# Designing a Nanobody Against a TY-Chap Domain Protein

The target is a TY-Chap central domain-containing protein from Cyanobacteriota; the sequence shown may be only one domain of it.

Target sequence: MNPPPLPNLHDRVAEILRRSGVPYLEQDGAFFVDRGTTRVTVLLCTWNQYSVVRIYAPVASHFVRVDETLTRFLACENNRVLFGKFSLDMEARCIWFEHALLGDFLDADELLVALESVAAIADEYDEPIAAMSGGERFSD

Starting nanobody, numbered sequentially rather than by an antibody scheme: QVQLVESGGGLVQPRGSLRLSCAASGFTSGLNLMSWYRQAPGKEREMVSTIWLGSGSTNYSDSVKGRFTISRDNAKNTVYLHMNSLKPEDTAVYYCNASRPGLSPWGQGTQVTVSS

A model of the two together, with the target as the first chain:
């Protein structure tokens, strides 16, 4: 999926981050926001006729072990988190924490709350998930 | 529409060096991770090295630590694998992978052969 040009959404996201005092980097139309040891990506794309903001952070990469302990843990924690989800990406061998927002009516609080949730959860869970999966944390 | 193109493979003597390149095209945003994997005949594909494109943080398998270096050129969406002190056991097809949630394309691979 190539991200289409979405200049109005791009400007809106940049404005929200700037006004909130959130330092960010841009590359290839995506935003990167650091929170502690976690770097969160904000990707602008389309899904059907909707503009979408995808917010995600890596939790573990190159996992070698996908067993009941790991899958049960991810499923149970997905029942507990309010914003976002853990995803098990078998092709990339990566576990992400990610959330998506509609871009057409994006409010500042929607973006900032999602950003904080993704950053905090990814950072909180990276050590135990890397250990369970035999994978590596982003900060490793 | 996303393409990864590896280059730089070849035949090299033991203790020699090679530099592999992986250029990403049509892939413009949200990329978090680029990796090199390798697969020797009769073996499973294994991770060699990875780089987090945002931070530049790198990781290496134990078998290549100290000999291989992954690096990137953000201006060109290109990742390199600098391979030094090559051994016959490094002989494999080397594959580039790039990923973000829901998208994990692979290149077609480049052959590295280290003569014994």
């Amino acid at each position: 999926m190539n991200p289409p040009p979405l200049p109005n959404l791009h400007d809106r996201v940049a404005e929200i981050l700037r006004r909130s005092g959130v330092p960010y980097l841009e590359q290839d139309g995506a935003f990167f926001v650091d929170r502690g040891t976690t770097r969160v990506t904000v990707l602008l794309c389309t899904w059907n006729q909707y503009s979408v903001v995808r917010i995600y952070a890596p939790v573990a990469s190159h996992f070698v072990r996908v067993d009941e302990t790991l899958t049960r843990f991810l499923a149970c924690e997905n029942n507990r988190v309010l914003f976002g989800k853990f995803s098990l990406d078998m092709e990339a061998r990566c576990i992400w924490f990610e959330h998506a927002l509609l871009g057409d009516f994006l409010d500042a609080d929607e973006l900032l709350v999602a950003l904080e949730s993704v950053a905090a959860i990814a950072d909180e869970y990276d050590e135990p998930i890397a250990a369970m999966s035999g994978g590596e944390r982003f900060s490793d | 529409q996303v393409q990864l193109v590896e280059s730089g493979g070849g035949l090299v003597q033991p203790r020699g060096s090679l530099r592999l390149s992986c250029a990403a095209s049509g892939f413009t945003s949200g990329l978090n991770l680029m990796s090199w994997y390798r697969q020797a005949p009769g073996k499973e594909r294994e991770m060699v090295s990875t780089i987090w494109l945002g931070s530049g943080s790198t990781n290496y398998s134990d078998s290549v630590k100290g000999r291989f270096t992954i690096s990137r050129d953000n201006a060109k969406n290109t990742v390199y694998l600098h391979m030094n002190s090559l051994k016959p056991e490094d002989t494999a097809v080397y594959y580039c992978n790039a990923s973000r949630p829901g998208l994990s394309p692979w290149g077609q691979g480049t052959q590295v052969t280290v003569s014994s």

Structures and binding effects alike were computed with a model, not measured at the bench.

## CDR2 and the CDR3 proline

The first mutant carried T50N, a CDR2 substitution. It was predicted to leave the stability of the complex about unchanged relative to the template, the best design so far, which therefore stayed as it was. The binder's Thr50 had hydrogen-bonded to and packed against the target's His62. Asn50 lost both contacts and only grazed Ser61, while the binder's Ser104 gained a hydrogen bond to Asp89. That new polar contact may have offset the loss.

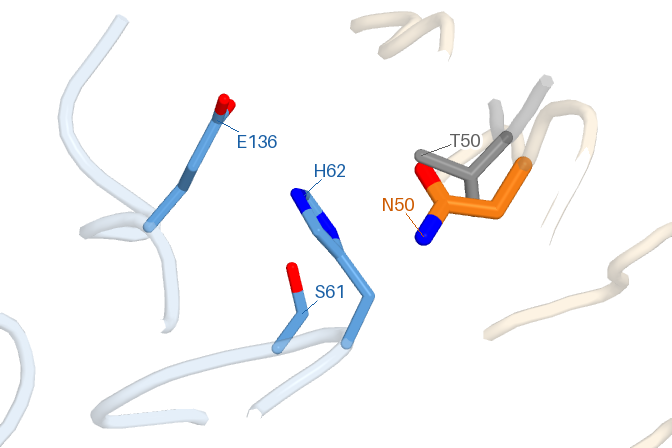
Close-up of T50N, with the old side chain in gray, the new one in orange and the target's Ser61, His62 and Glu136 in blue. Here and below, any dashes link polar atoms that lie close in one sampled model; some don't hold up in repeat predictions, and the text doesn't count them.

S55Q + P101R paired a CDR2 substitution with one in CDR3. The mutant ranked far lower than the template and was not kept. Ser55 had packed on the target's Phe138. Pro101 had packed on Tyr56 and Trp96 while its backbone hydrogen-bonded to Arg54. The model could not place either new side chain reliably. Arg101 would bring a long, positively charged chain close to the target's own Arg54, a plausible source of trouble, but the pair does not show which substitution did the harm.

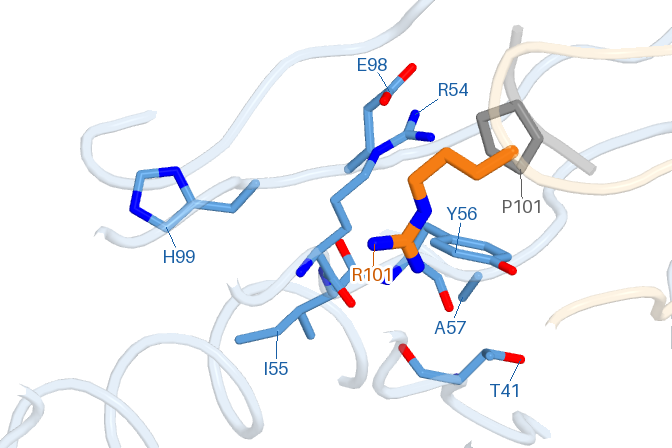
Close-up of P101R laid onto the earlier design's pose, with the target's Arg54, Tyr56 and Glu98 among the residues drawn.

## The centre of CDR1 and the tip of CDR2

L33F + G54S changed one residue in CDR1 and one in CDR2. This mutant was predicted to stabilize the complex, and both substitutions passed into the template. Leu33 had made no steady contact with the target, whereas Phe33 packed on His62, Cys94 and Trp96. Ser54 kept the backbone hydrogen bond that Gly54 had made to Arg39, added a side-chain hydrogen bond to the same arginine and packed on Phe32. Contacts from the binder's Ser29, Ser55 and Asn59 were lost, but Ser35 now hydrogen-bonded to His62 and the backbone of Leu53 to Gln27. An aromatic ring at 33 probably suits the neighbouring Trp96, though the two substitutions were never scored apart.

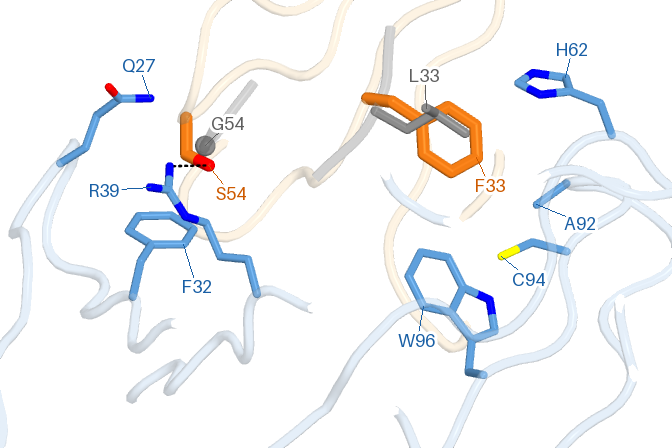
Close-up of L33F and G54S, with the target's Phe32, Arg39, His62, Cys94 and Trp96 among the residues drawn.

## The CDR3 serine and its neighbour

S104A, tested alone, removed a single hydroxyl group from CDR3. The mutant was predicted to destabilize the complex severely, so the template kept its serine. There, Ser104 packed on the target's Glu91 and Ala92, and its side chain hydrogen-bonded to the backbone of Ala92. Alanine cannot make that side-chain bond, and the model found no dependable position for it. The lost bond is a likely contributor, but the contacts hardly account for so large a drop.

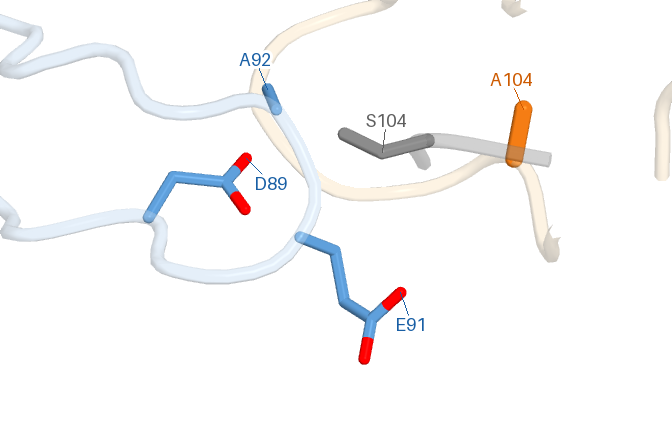
Close-up of S104A laid onto the earlier design's pose, with the target's Asp89, Glu91 and Ala92 drawn.

With P101L + S104N, two CDR3 positions changed together. The result ranked far below the template, which was again retained. Pro101 had lain against Tyr56, Trp96 and Glu98, with its backbone bonded to Arg54; Ser104 had held the contacts just described. Neither replacement was placed with confidence. Asn104 is polar like serine but bulkier, so polarity alone may not satisfy this spot. The share of the damage due to Leu101 remains unknown.

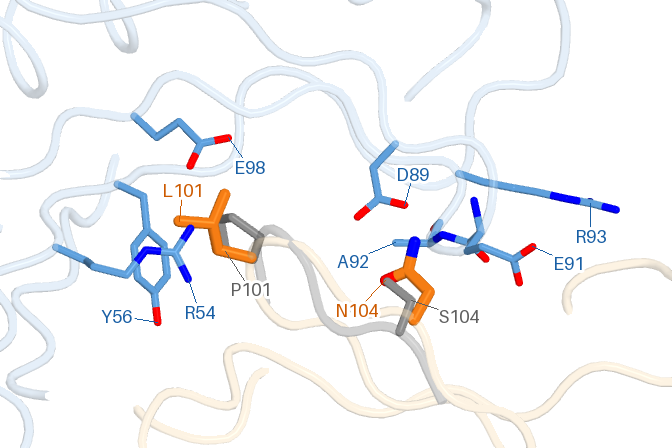
Close-up of P101L and S104N laid onto the earlier design's pose, with the target's Arg54, Tyr56, Glu91 and Ala92 among the residues drawn.

## The CDR2 tip and the CDR3 arginine

L53P was a single substitution at the tip of CDR2. The mutant ranked lower than the template, which did not change. In the template, the backbone of Leu53 hydrogen-bonded to the target's Gln27; Pro53 merely came near that residue. Trp52 also lost its packing on Pro58 and Ser61, and Arg100 its packing on Leu43, while Phe33 gained contact with Ser61. Proline stiffens the backbone and limits its hydrogen bonding, which probably explains at least the lost bond to Gln27.

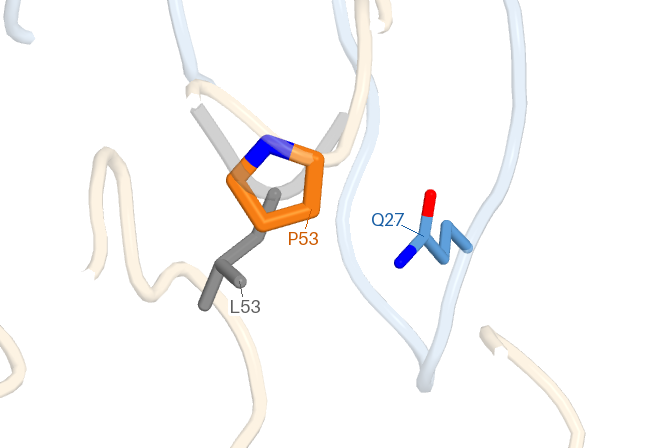
Close-up of L53P, with the target's Gln27 drawn.

L53Y + R100Q came next, one substitution in CDR2 and one in CDR3. The pair was predicted to be strongly destabilizing, and the template stood. Leu53 had supplied its backbone bond to Gln27, while Arg100 had packed on the target's Leu43 and Tyr56 despite lying near the like-charged Arg54. Both new side chains lacked a trustworthy placement. Glutamine removes the unfavourable charge pairing, but it is also shorter than arginine and may cover less of Leu43 and Tyr56. The pair cannot separate that effect from the change at 53.

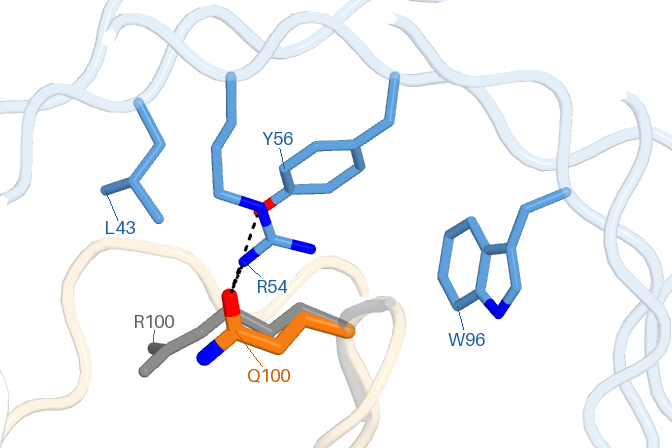
Close-up of R100Q, with the target's Leu43, Arg54, Tyr56 and Trp96 drawn.

N32P + S54D altered CDR1 and CDR2 at once. This mutant ranked lower than the template, and neither substitution was adopted. Asn32 had hydrogen-bonded to the target's Thr41 and packed on Pro58 and Trp96; Pro32 kept only the Trp96 contact. Asp54 formed a salt bridge with Arg39, as opposite charges allow, but the serine's backbone bond to Arg39 and its packing on Phe32 disappeared. Leu53 also lost its bond to Gln27. The new charge pair apparently did not repay these losses, whichever substitution caused them.

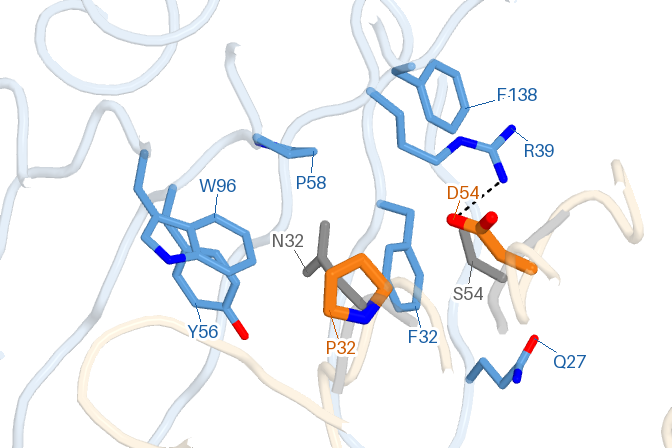
Close-up of N32P and S54D, with the target's Phe32, Arg39, Pro58 and Trp96 among the residues drawn.

## The start of CDR1 and the flanks of CDR3

F27W + N97V joined a swap of one aromatic for another in CDR1 to a CDR3 substitution away from the target. The mutant was predicted to be about as stable as the template, which was left alone. Phe27 had packed on the target's Asn2, Pro3 and Cys45; Trp27 packed on Pro3, Leu43 and Cys45. Residue 97 made no steady contact before or after. Hydrogen bonds from Ser35 to His62 and from the Ser104 side chain to the Ala92 backbone were lost without a clear penalty. A large, apolar aromatic ring at 27 may be what matters most there.

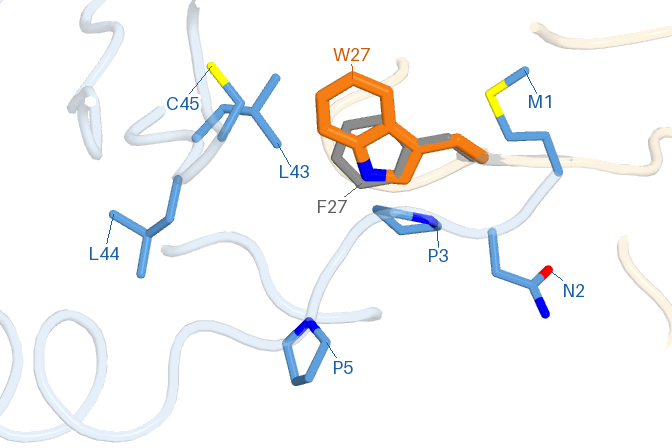
Close-up of F27W, with the target's Asn2, Pro3, Leu43 and Cys45 among the residues drawn.

R100K + S104R placed two basic side chains in CDR3. It ranked far lower, leaving the template unchanged. Arg100 had packed on Leu43 and Tyr56, and Ser104 on Glu91 and Ala92. The model settled on no reliable arrangement for either replacement. Lys100 keeps the positive charge, and Arg104 might have been expected to attract the target's Glu91, but arginine is far larger than serine. Its bulk may be the problem, although Lys100 could also have contributed.

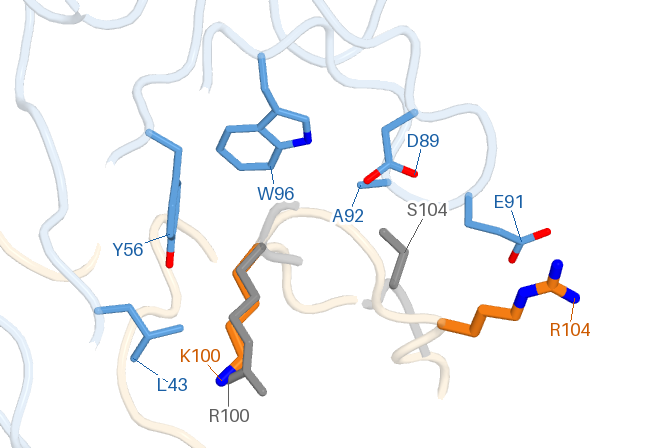
Close-up of R100K and S104R, with the target's Leu43, Tyr56, Glu91 and Ala92 among the residues drawn.

F27Y + G30S introduced two hydroxyl groups into CDR1. The complex was predicted to be much less stable, and the template remained in place. Phe27 had packed on Asn2, Pro3 and Cys45, while the backbone of Gly30 had hydrogen-bonded to the target's Tyr56. Neither new residue could be positioned with confidence. Glycine has no side chain, so even a small serine may crowd this point; the tyrosine at 27 is an equally open suspect.

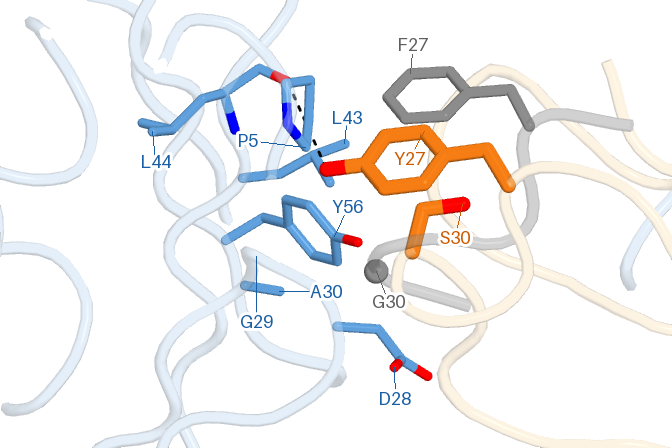
Close-up of F27Y and G30S, with the target's Asp28, Leu43 and Tyr56 among the residues drawn.

S54T + S104D modified one serine in CDR2 and another in CDR3. The mutant ranked far below the template, so both serines stayed. Ser54 had hydrogen-bonded to Arg39 and packed on Phe32; Ser104 had bonded to the Ala92 backbone beside Glu91. The model offered no firm placement for Thr54 or Asp104. A negative charge at 104 would sit near the target's negatively charged Glu91, so repulsion is a reasonable inference, with any effect of Thr54 unresolved.

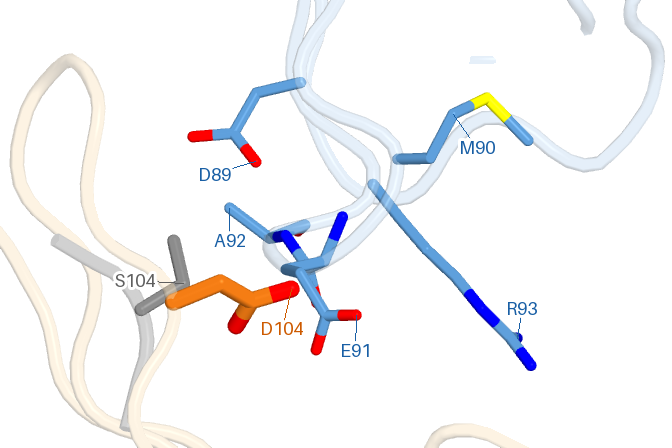
Close-up of S104D laid onto the earlier design's pose, with the target's Asp89, Glu91 and Ala92 among the residues drawn.

S29G + S99A trimmed a serine in each of CDR1 and CDR3. The mutant was predicted to stabilize the complex, and the template took on both substitutions. Ser29 had used its side chain to hydrogen-bond to the backbone of the target's Asp28; Gly29 gave that up and only skimmed Asp28 and Leu43. Ser99 had sat at the margin of Ala92 and Trp96, whereas Ala99 packed on Trp96. Phe33 regained a contact with Ser61, while Phe27 lost Cys45 and Ser104 its bond to the Ala92 backbone. The apolar methyl group of Ala99 may suit Trp96 better than a hydroxyl, but the gain belongs to the pair.

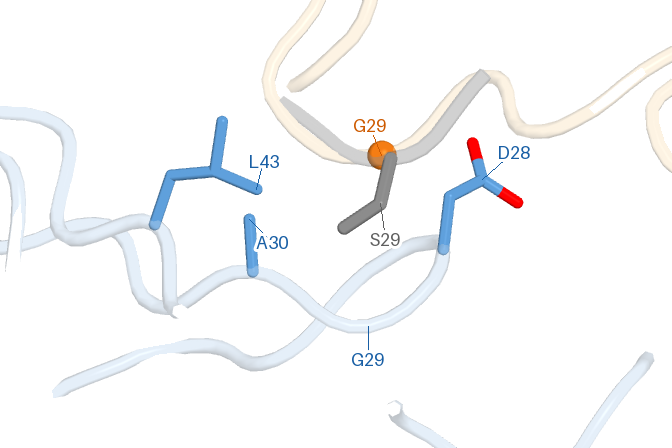
Close-up of S29G, with the target's Asp28, Gly29, Ala30 and Leu43 drawn.

F27Y + L31A returned to CDR1. Relative to the new template, this mutant ranked far lower and was set aside. Phe27 had packed on Pro5 and Leu43. Tyr27 packed on Leu43 and Asp28 and added a side-chain hydrogen bond to the Asp28 backbone. Leu31 had touched Phe32 and Tyr56 only lightly, and Ala31 kept just a trace of the Tyr56 contact. Phe33 lost its packing on Trp96, which may have contributed, but the listed contacts do not explain the size of the fall.

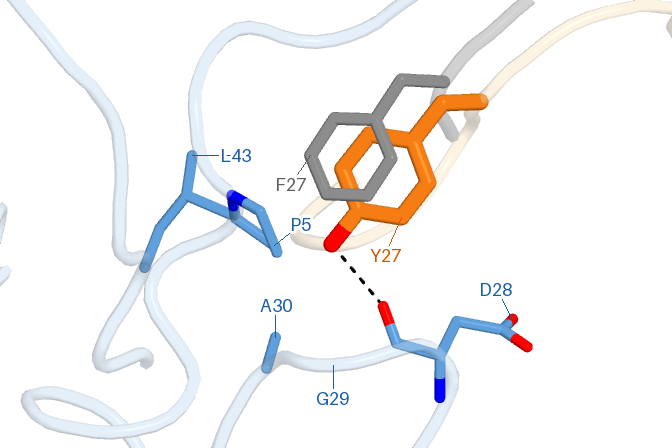
Close-up of F27Y, with the target's Pro5, Asp28 and Leu43 among the residues drawn.

## The far side of CDR2 and the His62 pocket

S57T added a methyl group to a CDR2 residue. The mutant ranked level with the template, which was not altered. Neither Ser57 nor Thr57 made a steady contact with the target, so a near-neutral prediction is unsurprising.

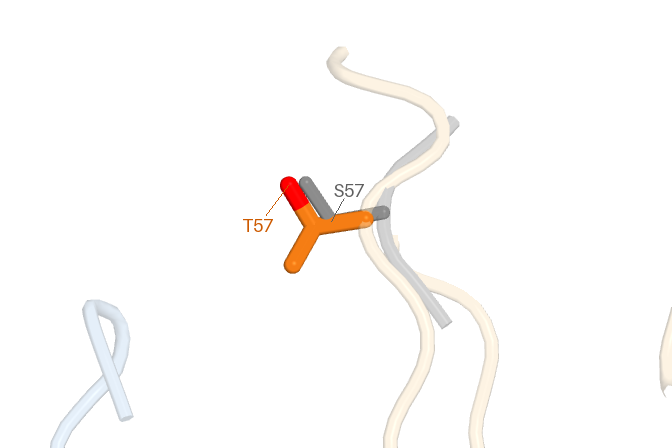
Close-up of S57T, where no target residue lies close enough to be drawn.

S35D put an acidic side chain at the end of CDR1. On its own, it was predicted to stabilize the complex, and Asp35 entered the template. Ser35 had hydrogen-bonded to the target's His62; Asp35 kept that bond and also packed on the ring. Elsewhere, the Gly102 backbone gained a hydrogen bond to Asp89, and the Ser104 side chain gained one to the Glu91 backbone. Phe33 lost Ser61, Tyr37 lost His62, and the backbone of the binder's Arg45 lost Arg93. Histidine can carry a positive charge, so an acidic partner probably suits it.

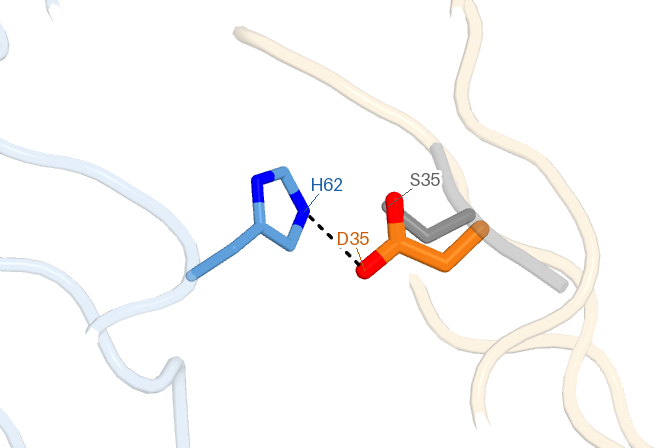
Close-up of S35D, with the target's His62 drawn.

## The CDR1 glycine

T28N + G30N put two asparagines into CDR1. The mutant was predicted to destabilize the complex strongly, and the template was kept. Thr28 had only brushed the target's Asp28, and Asn28 made no steady contact. At position 30, the glycine's backbone bond to Tyr56 gave way to asparagine packing on Asp28 and Phe32. The whole binding pose shifted, and contacts from Phe27 to Leu43 and Cys45 and from Asp35 to His62 were lost. The added bulk at 30 may have forced the move, though Asn28 was present too.

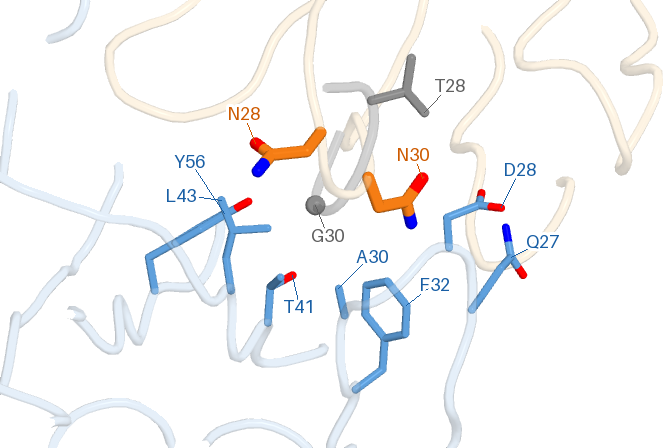
Close-up of T28N and G30N, with the target's Asp28, Phe32, Leu43 and Tyr56 among the residues drawn.

G30Y + L53Y installed a large aromatic side chain in both CDR1 and CDR2. It ranked far lower than the template, and neither tyrosine was carried forward. Gly30 and Leu53 had each contributed a backbone hydrogen bond, to the target's Tyr56 and Gln27 respectively. The model could not settle either tyrosine. Bulk is the likeliest shared difficulty, but the two effects cannot be divided.

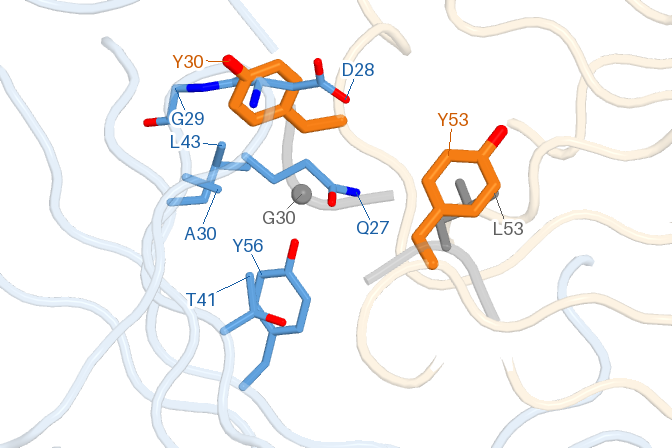
Close-up of G30Y and L53Y laid onto the earlier design's pose, with the target's Gln27, Asp28 and Tyr56 among the residues drawn.

## The complete interface

The best design was therefore the template carrying S29G + L33F + S35D + G54S + S99A. It ranked far higher than the starting nanobody, and its computed interface was a confident one.

Final nanobody: QVQLVESGGGLVQPRGSLRLSCAASGFTGGLNFMDWYRQAPGKEREMVSTIWLSSGSTNYSDSVKGRFTISRDNAKNTVYLHMNSLKPEDTAVYYCNAARPGLSPWGQGTQVTVSS

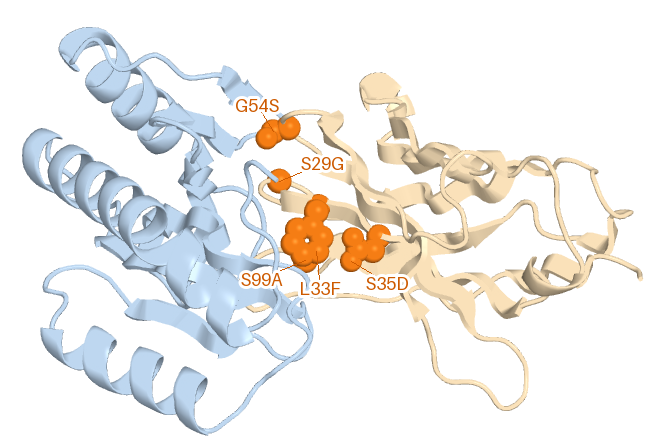
The whole final complex, with the target in pale blue, the binder in pale orange and the side chains that differ from the start as orange spheres.

## What this target wants from a binder

The predictions favor a compact CDR3 contact surface. Serine at 104 is the clearest requirement: alanine alone was strongly unfavourable, and asparagine, arginine and aspartate all failed in pairs. Its hydrogen-bond partner varied, so a small polar side chain seems to matter more than any one bond. Pro101 and Arg100 are best kept beside Tyr56, although every substitution there was tested with another.

In CDR1, the predictions favor a large apolar aromatic at 27, where tryptophan was tolerated but tyrosine appeared only in poor pairs. They also favor glycine at 30, where serine, asparagine and tyrosine all accompanied large losses; phenylalanine at 33, facing His62, Cys94 and Trp96; and aspartate at 35, facing His62. Of these, only the aspartate was tested alone. Asn32, which bonds to Thr41, is also worth keeping.

In CDR2, Leu53 should keep its backbone free to bond Gln27. Proline there was unfavourable alone, and tyrosine failed in both of its pairs. Serine at 54 suits Arg39 and Phe32, while the aspartate pair suggests that a salt bridge to Arg39 is no sure improvement. Glycine at 29 and alanine at 99 were favorable together. Positions 50 and 57 accepted modest changes, leaving some room to vary the sequence. Above all, avoid bulk at 30 and 104, and avoid trading several established contacts for one new charge.